# A β-sheet minibinder against the capsid maturation protease

A methionine projects from a helix of the capsid maturation protease, and the starting design, a 66-residue minibinder, lays its β-sheet across it.

Target: MDGIIISSKREAQRKTKMAKRITKELKVLNKENVITILTMFGYNEESAIAKVEAGYDVAVRSMPEATSKGIADFLATCY

Starting binder: DDSDYEFEPVGEVRLPDGDIWDIGIAIFVRSDNPRAAVIIFKNGKIKVLERNVSVDEAKSIAKRLA

The two are predicted to dock like this:
Amino acid sequence: MDGIIISSKREAQRKTKMAKRITKELKVLNKENVITILTMFGYNEESAIAKVEAGYDVAVRSMPEATSKGIADFLATCY
Amino acid sequence: DDSDYEFEPVGEVRLPDGDIWDIGIAIFVRSDNPRAAVIIFKNGKIKVLERNVSVDEAKSIAKRLA
């Protein structure tokens, strides 16, 4: 029983560590990350690229402190 | 906002080139009908394998690929 409990704790720690890395990487502000986040929202890649090309520069100027996630939210809403 | 989606790891997948990536699902939680994507991840590189599926579908797909 102790081995099962230890295995569950290690799995929880691994899950948390991986989720933290993915969140950190996707917060880096660049067009590639914004496109990726938009495809996770459900847009096909062509549509995600079109939104980024149309509005990324405007969004970044409007929100200079934003992460790629924040820019993706803006583009999904406004473009 | 960090609450837009959550990542749930499932396992690992070997690509045809021999590389091994983490595989899991991203759950989009902004609606009362959550949607999900199946993603693979390695060293800052993320690829979406399936998008706009149910959470249960995403889990099934990721488990089959893992």
């Amino acid at each position: 029983m102790d081995g099962i409990i230890i295995s569950s704790k290690r799995e929880a720690q691994r899950k948390t560590k991986m989720a933290k890395r993915i969140t950190k990487e996707l917060k880096v502000l660049n067009k590639e990350n914004v496109i990726t986040i938009l495809t996770m929202f459900g847009y096909n890649e062509e549509s995600a690229i079109a939104k980024v090309e149309a509005g990324y520069d405007v969004a970044v100027r409007s929100m200079p402190e934003a992460t790629s996630k924040g820019i993706a939210d803006f583009l999904a809403t406004c473009y | 906002d960090d609450s837009d989606y959550e990542f749930e790891p499932v396992g690992e997948v070997r690509l045809p080139d021999g590389d091994i990536w983490d595989i899991g699902i991203a759950i989009f939680v902004r609606s009362d009908n959550p949607r999900a994507a199946v993603i693979i991840f390695k060293n800052g590189k993320i690829k979406v394998l399936e998008r706009n599926v149910s959470v249960d579908e995403a889990k099934s797909i990721a488990k089959r690929l893992a």

That residue, target Met40, meets binder Ala37, Ile39 and Val48. A neighbouring target helix offers Met18, Ile22 and Leu26 to the same sheet. All structures and binding outcomes here are computed predictions rather than measurements. Each variant is made from, and compared with, the best design so far, which I call the template.

## The sheet and the loop beyond strand 4

With S3L/D22E, the complex is predicted to form about as readily as before. Binder Ser3 only grazes target Lys69, and leucine finds no steady partner. On strand 2, Glu22 rests against target Met18 just as aspartate did. Some contacts shift elsewhere, to no net effect, and neither mutation is kept.

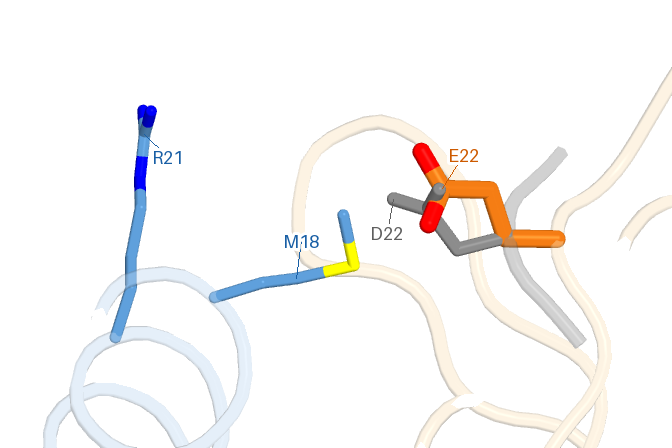
D22E, with the old side chain in gray, the new one in orange, and target Met18 and Arg21 in blue. Only one of the repeated predictions is pictured each time, with dashes for its possible hydrogen bonds; the discussion ignores those that don't recur across predictions.

For R51D, predicted binding is down. Binder Arg51 lies along the target loop at Gly42 and Asn44 and hydrogen-bonds to the backbone of Tyr43. The variant has no reliable pose, but a short, acidic side chain probably cannot replace arginine's reach and hydrogen-bond donors.

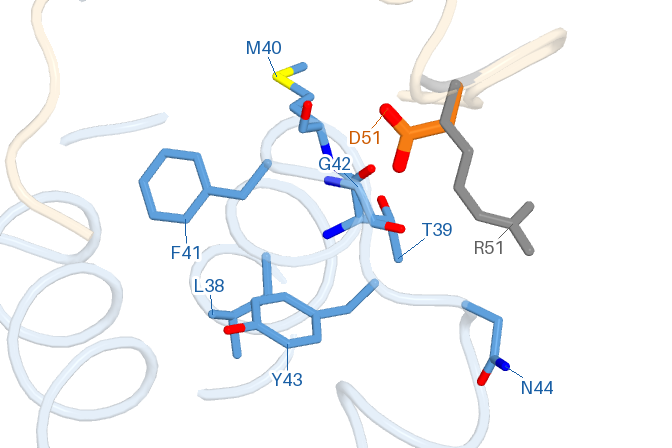
R51D laid onto the earlier design's pose, with target residues Leu38 through Asn44.

F41M is predicted to be worse. Binder Phe41, on strand 3, sits against target Arg21, Ile22 and Glu25, and with methionine the binder cannot be placed confidently. Both are hydrophobic, so the ring's shape or rigidity may matter.

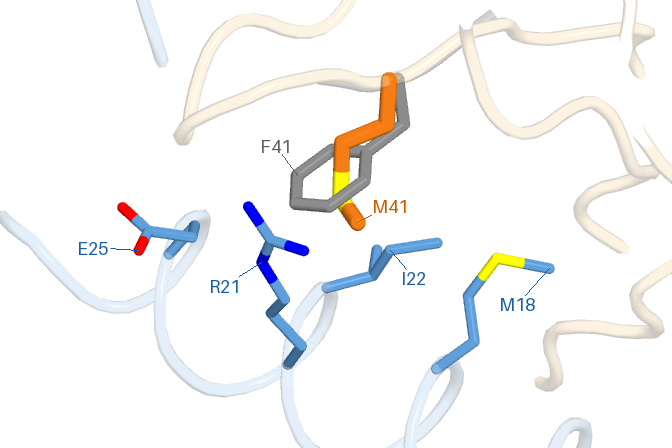
F41M beside target Met18, Arg21, Ile22 and Glu25.

The D1Q/R51H variant is modelled as engaging the target less strongly than the template. Binder Asp1 has no steady contact to lose, which makes the removal of Arg51 from the target loop the likelier cause. The pose is uncertain, though, and the two mutations are not separated.

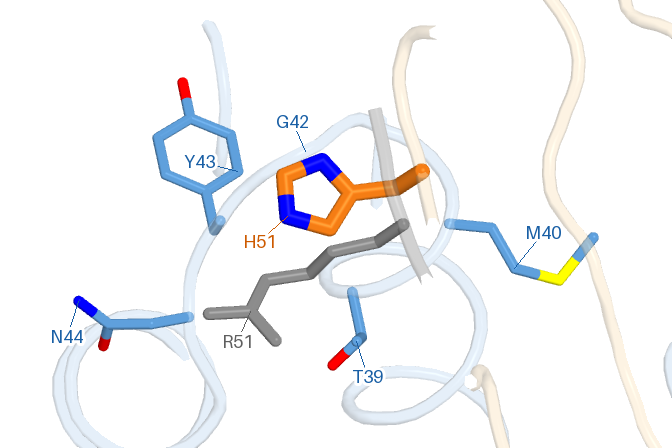
R51H with target Thr39, Met40, Gly42, Tyr43 and Asn44.

V48K is expected to bind more weakly than the template. Binder Val48, on strand 4, helps cover target Met40. No dependable pose emerges with lysine, presumably because a long, charged side chain suits that nonpolar contact poorly.

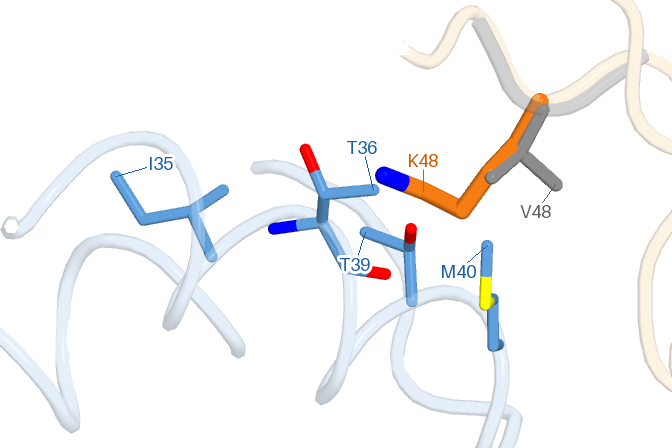
V48K laid onto the earlier design's pose, with target Ile35, Thr36, Thr39 and Met40.

## The N-terminus and the surroundings of target Met40

The predicted interface of D1S/V29F is better than the template's. Neither original residue touches the target steadily, whereas Ser1 brushes target Lys27 and Phe29, on strand 2, brushes target Lys69. Such light contacts hardly explain the gain, and neither mutation can take the credit alone. Both are carried forward.

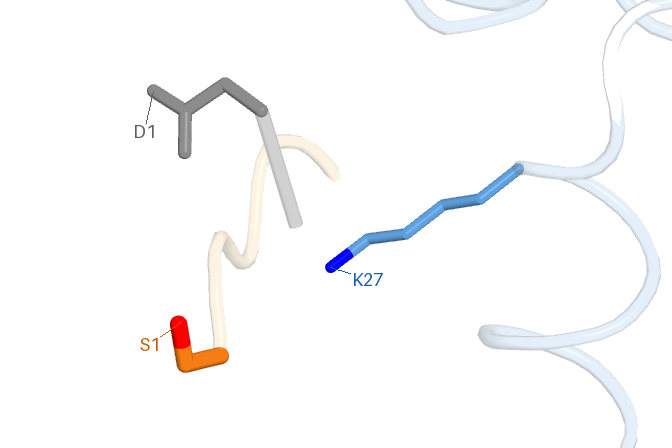
D1S near target Lys27, with the old binder laid onto the new pose.

If the binder takes N52H, the complex is predicted to form far less readily. Binder Asn52, in a loop, pairs its backbone with that of target Met40, hydrogen-bonds to the backbone of target Phe41 and nestles against that residue. Histidine leaves the pose unresolved, which suggests that this fit depends on asparagine's compact amide.

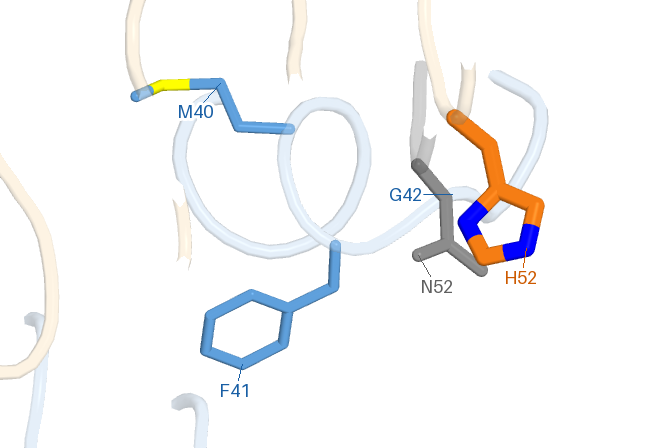
N52H beside target Met40, Phe41 and Gly42.

For A26L/G44N, computed binding is down. On strand 2, Leu26 keeps alanine's contact with target Met40 and also reaches the target's own Leu26, while binder position 44 skims target Glu25 before and after. Binder Val48 loses touch with target Thr39. The larger leucine may prop the sheet away, but losing a loop glycine could also be responsible.

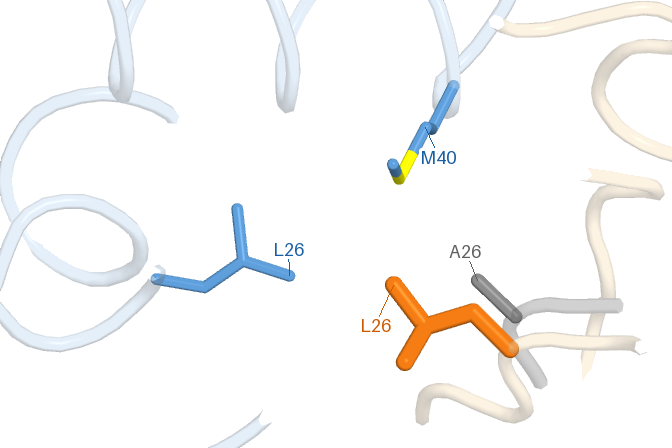
A26L with target Leu26 and Met40.

## Facing the helix of target Ile22

I46T is predicted to be far worse. Binder Ile46, on strand 4, spans target Leu26 and Thr36, and the threonine variant has no trustworthy pose. Threonine keeps the β-branch but is smaller and polar, so nonpolar bulk seems to be what counts here.

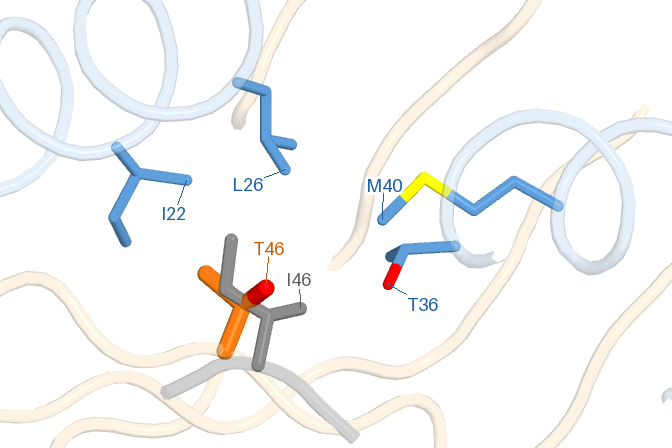
I46T among target Ile22, Leu26, Thr36 and Met40.

The F41E variant is modelled as holding the target less strongly than the template does. Glutamate retains the ring's contact with target Ile22 and adds a salt bridge to target Arg21, as does binder Asp22. However, binder Ala26 leaves target Met40, and binder Asn52 loses its backbone hydrogen bond to it. The new charge pairs apparently fail to make up for the ring and these contacts.

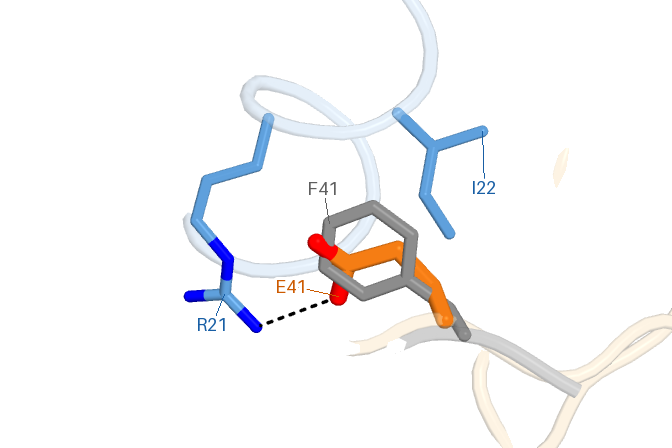
F41E beside target Arg21 and Ile22.

F41Q is also expected to bind more weakly. Glutamine still touches target Ile22, so the contacts alone do not explain the loss. Since methionine, glutamate and glutamine all fall short, I infer a preference for a flat, nonpolar ring over a flexible chain.

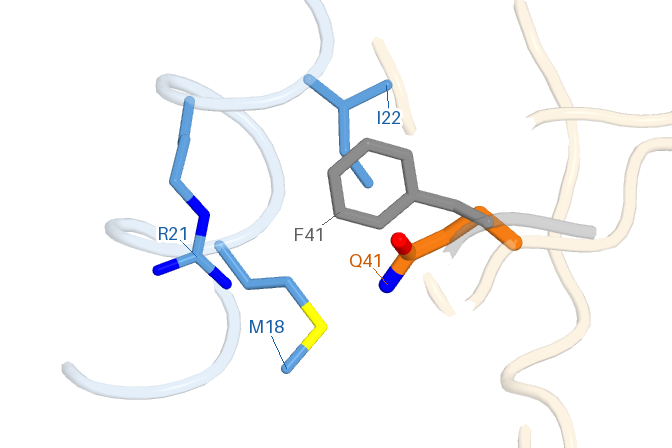
F41Q with target Met18, Arg21 and Ile22.

The computed interface of F41Y/R51Q is worse than the template's. Binder Tyr41 stays on target Ile22 and hydrogen-bonds to target Arg21 and Glu25. Binder Gln51 bonds to the backbone of target Thr39 and Tyr43 but gives up arginine's contact with Asn44, and binder Ala26 again leaves target Met40. Either mutation could be at fault, and the added hydrogen bonds do not rescue the pair.

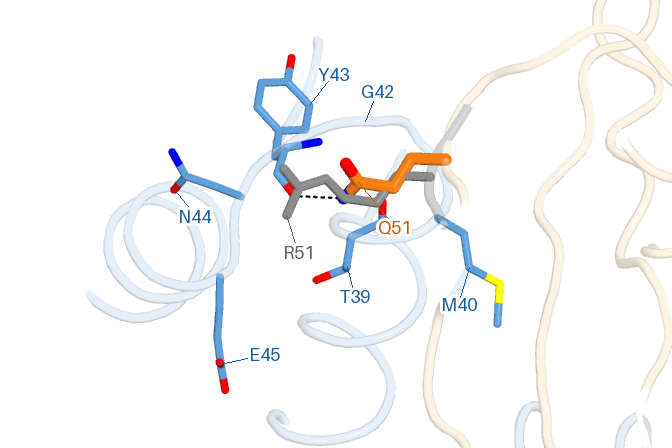
R51Q with target Thr39, Met40, Gly42, Tyr43, Asn44 and Glu45.

With P9V, the complex is predicted to form more readily. On strand 1, valine keeps proline's contacts with target Lys15 and Met18 and adds Ala19. It also favors β structure and restores a backbone NH, so both packing and strand geometry may benefit. Val9 joins the template.

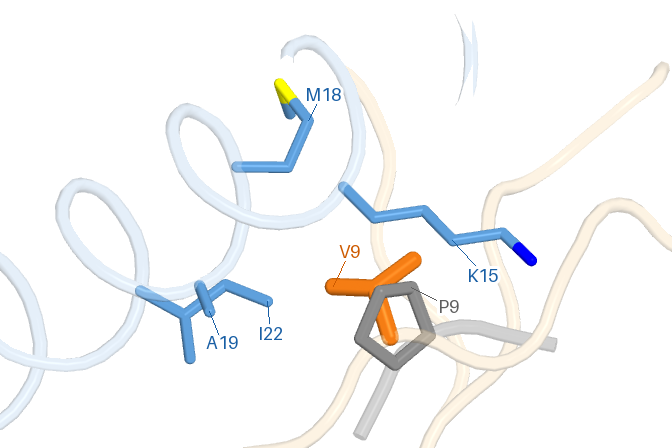
P9V against target Lys15, Met18, Ala19 and Ile22.

## Around target Phe41 and Lys69

For N52Q, predicted binding is sharply down. Glutamine still touches target Phe41 and bonds to its backbone, but the main-chain hydrogen bond to target Met40 is gone, as is binder Ala26's contact there. One extra methylene seems enough to displace the loop. As with histidine, the larger side chain appears not to fit.

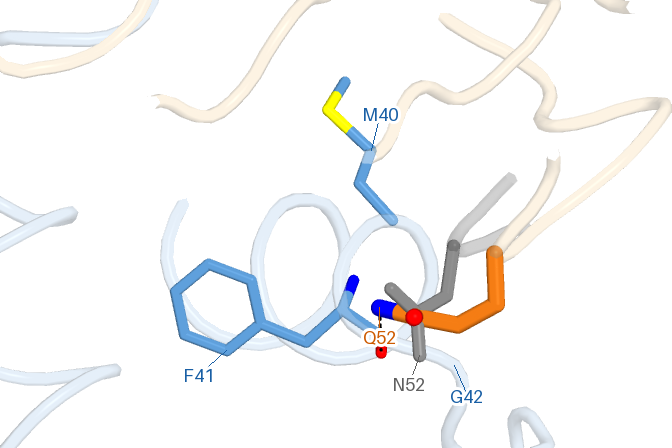
N52Q beside target Met40, Phe41 and Gly42.

R30F is predicted to be worse. Binder Arg30, on strand 2, leans on target Phe41, and phenylalanine keeps that contact while adding target Lys69. This offers no clear explanation, although a ring cannot pair with nearby target Asp73 as arginine does in the starting design.

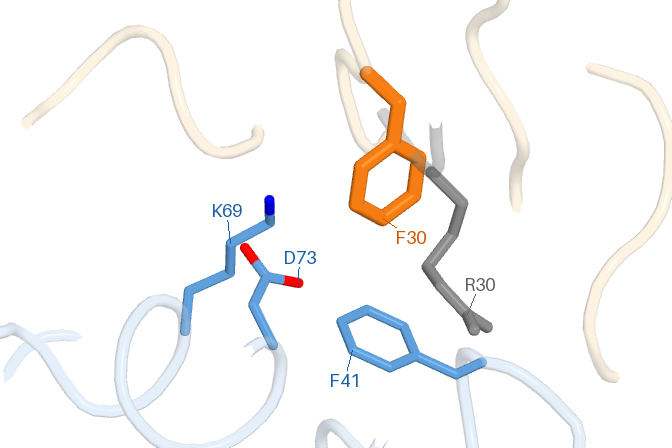
R30F with target Phe41, Lys69 and Asp73, the old binder laid onto the new pose.

The Y5M variant is modelled as engaging the target far more strongly than the template. In the binder's N-terminal loop, tyrosine and methionine both touch target Ile37 and Lys69, so the partners do not account for the gain. Perhaps the slimmer, flexible side chain settles between them more comfortably. Met5 is carried forward.

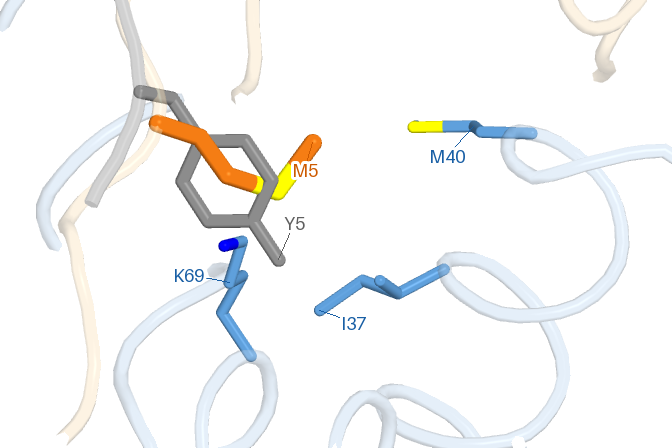
Y5M with target Ile37, Met40 and Lys69.

## The polar rim

F29D is expected to bind on a par with the template. Binder Phe29 hydrogen-bonds to target Lys69 through its backbone. Aspartate makes no steady contact, but the backbone of binder Phe28 picks up that lysine. The ring looks dispensable in this setting, though the template keeps it.

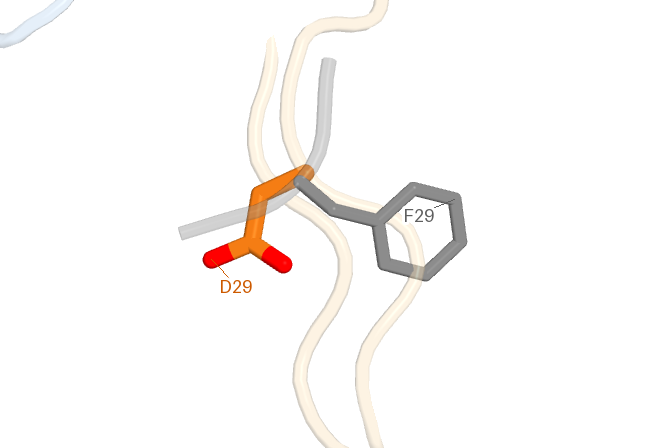
F29D, with no target residue close enough to be drawn.

The predicted interface of D2Q is about equal to the template's. Binder Asp2 pairs with target Lys27 in the starting design but has no steady partner by now, and glutamine merely grazes target Lys69 and Gly70. Little appears to be at stake, and Asp2 stays.

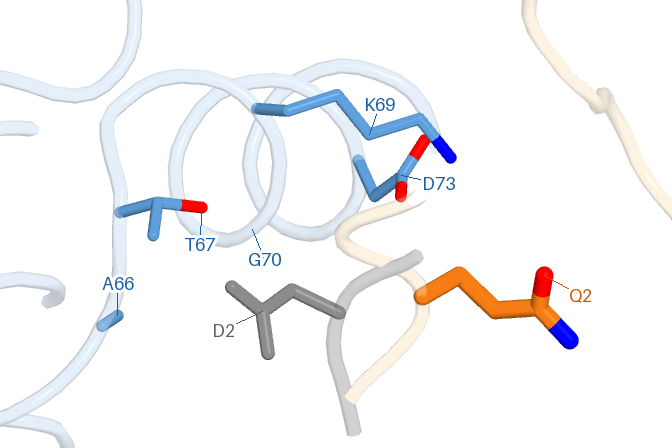
D2Q near target Ala66, Thr67, Lys69, Gly70 and Asp73.

If the binder takes D22N/R30S, the complex is predicted to form less readily. Binder position 22 trades a salt bridge with target Arg14 for contact with Met18. Ser30 loses both arginine's salt bridge to target Asp73 and its packing against target Phe41. The missing charge pairs are a plausible cause, but the cost cannot be divided between the mutations, and neither is kept.

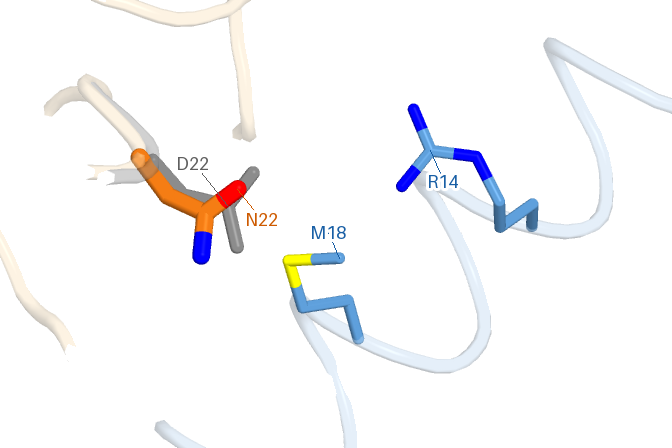
D22N with target Arg14 and Met18.

## What the site wants

The best design carries D1S/Y5M/P9V/V29F. It is predicted to bind far better than the starting design, and its interface is modelled with confidence.

Final binder: SDSDMEFEVVGEVRLPDGDIWDIGIAIFFRSDNPRAAVIIFKNGKIKVLERNVSVDEAKSIAKRLA

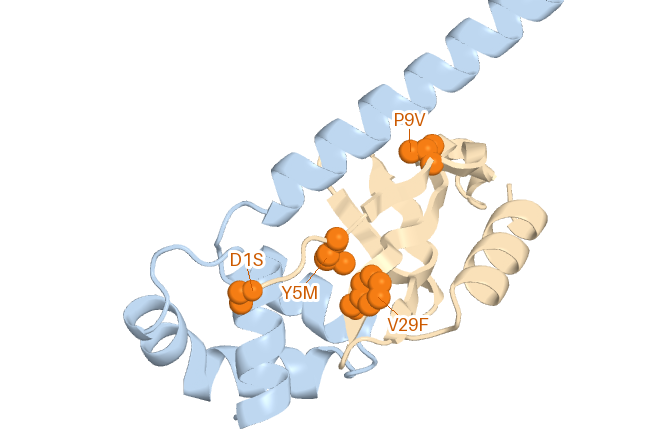
The final complex, with the target in pale blue, the binder in pale orange, and side chains that differ from the start as orange spheres.

The predictions favor a nonpolar sheet face over target Met40, supplied by binder Ala26, Phe28, Ala37 and Val48. Along the target helix from Lys15 to Leu26, where binder Phe7 also lies, they favor valine over proline at binder position 9, phenylalanine at 41 and isoleucine at 46. Against target Ile37 and Lys69, they strongly prefer methionine to tyrosine at binder position 5.

At the edges, they favor keeping binder Asn52 on the backbone of target Met40 and Phe41, and binder Arg51 along the adjoining loop. Binder Asp22 and Arg30 complement target Arg14 and Asp73, though the worth of each salt bridge is unresolved. Binder positions 2, 3 and 29 look more tolerant.

The changes to avoid, on these predictions, are a larger side chain at binder position 52, an acid at 51, and polar or charged replacements at 41, 46 or 48, even where they bring a new salt bridge.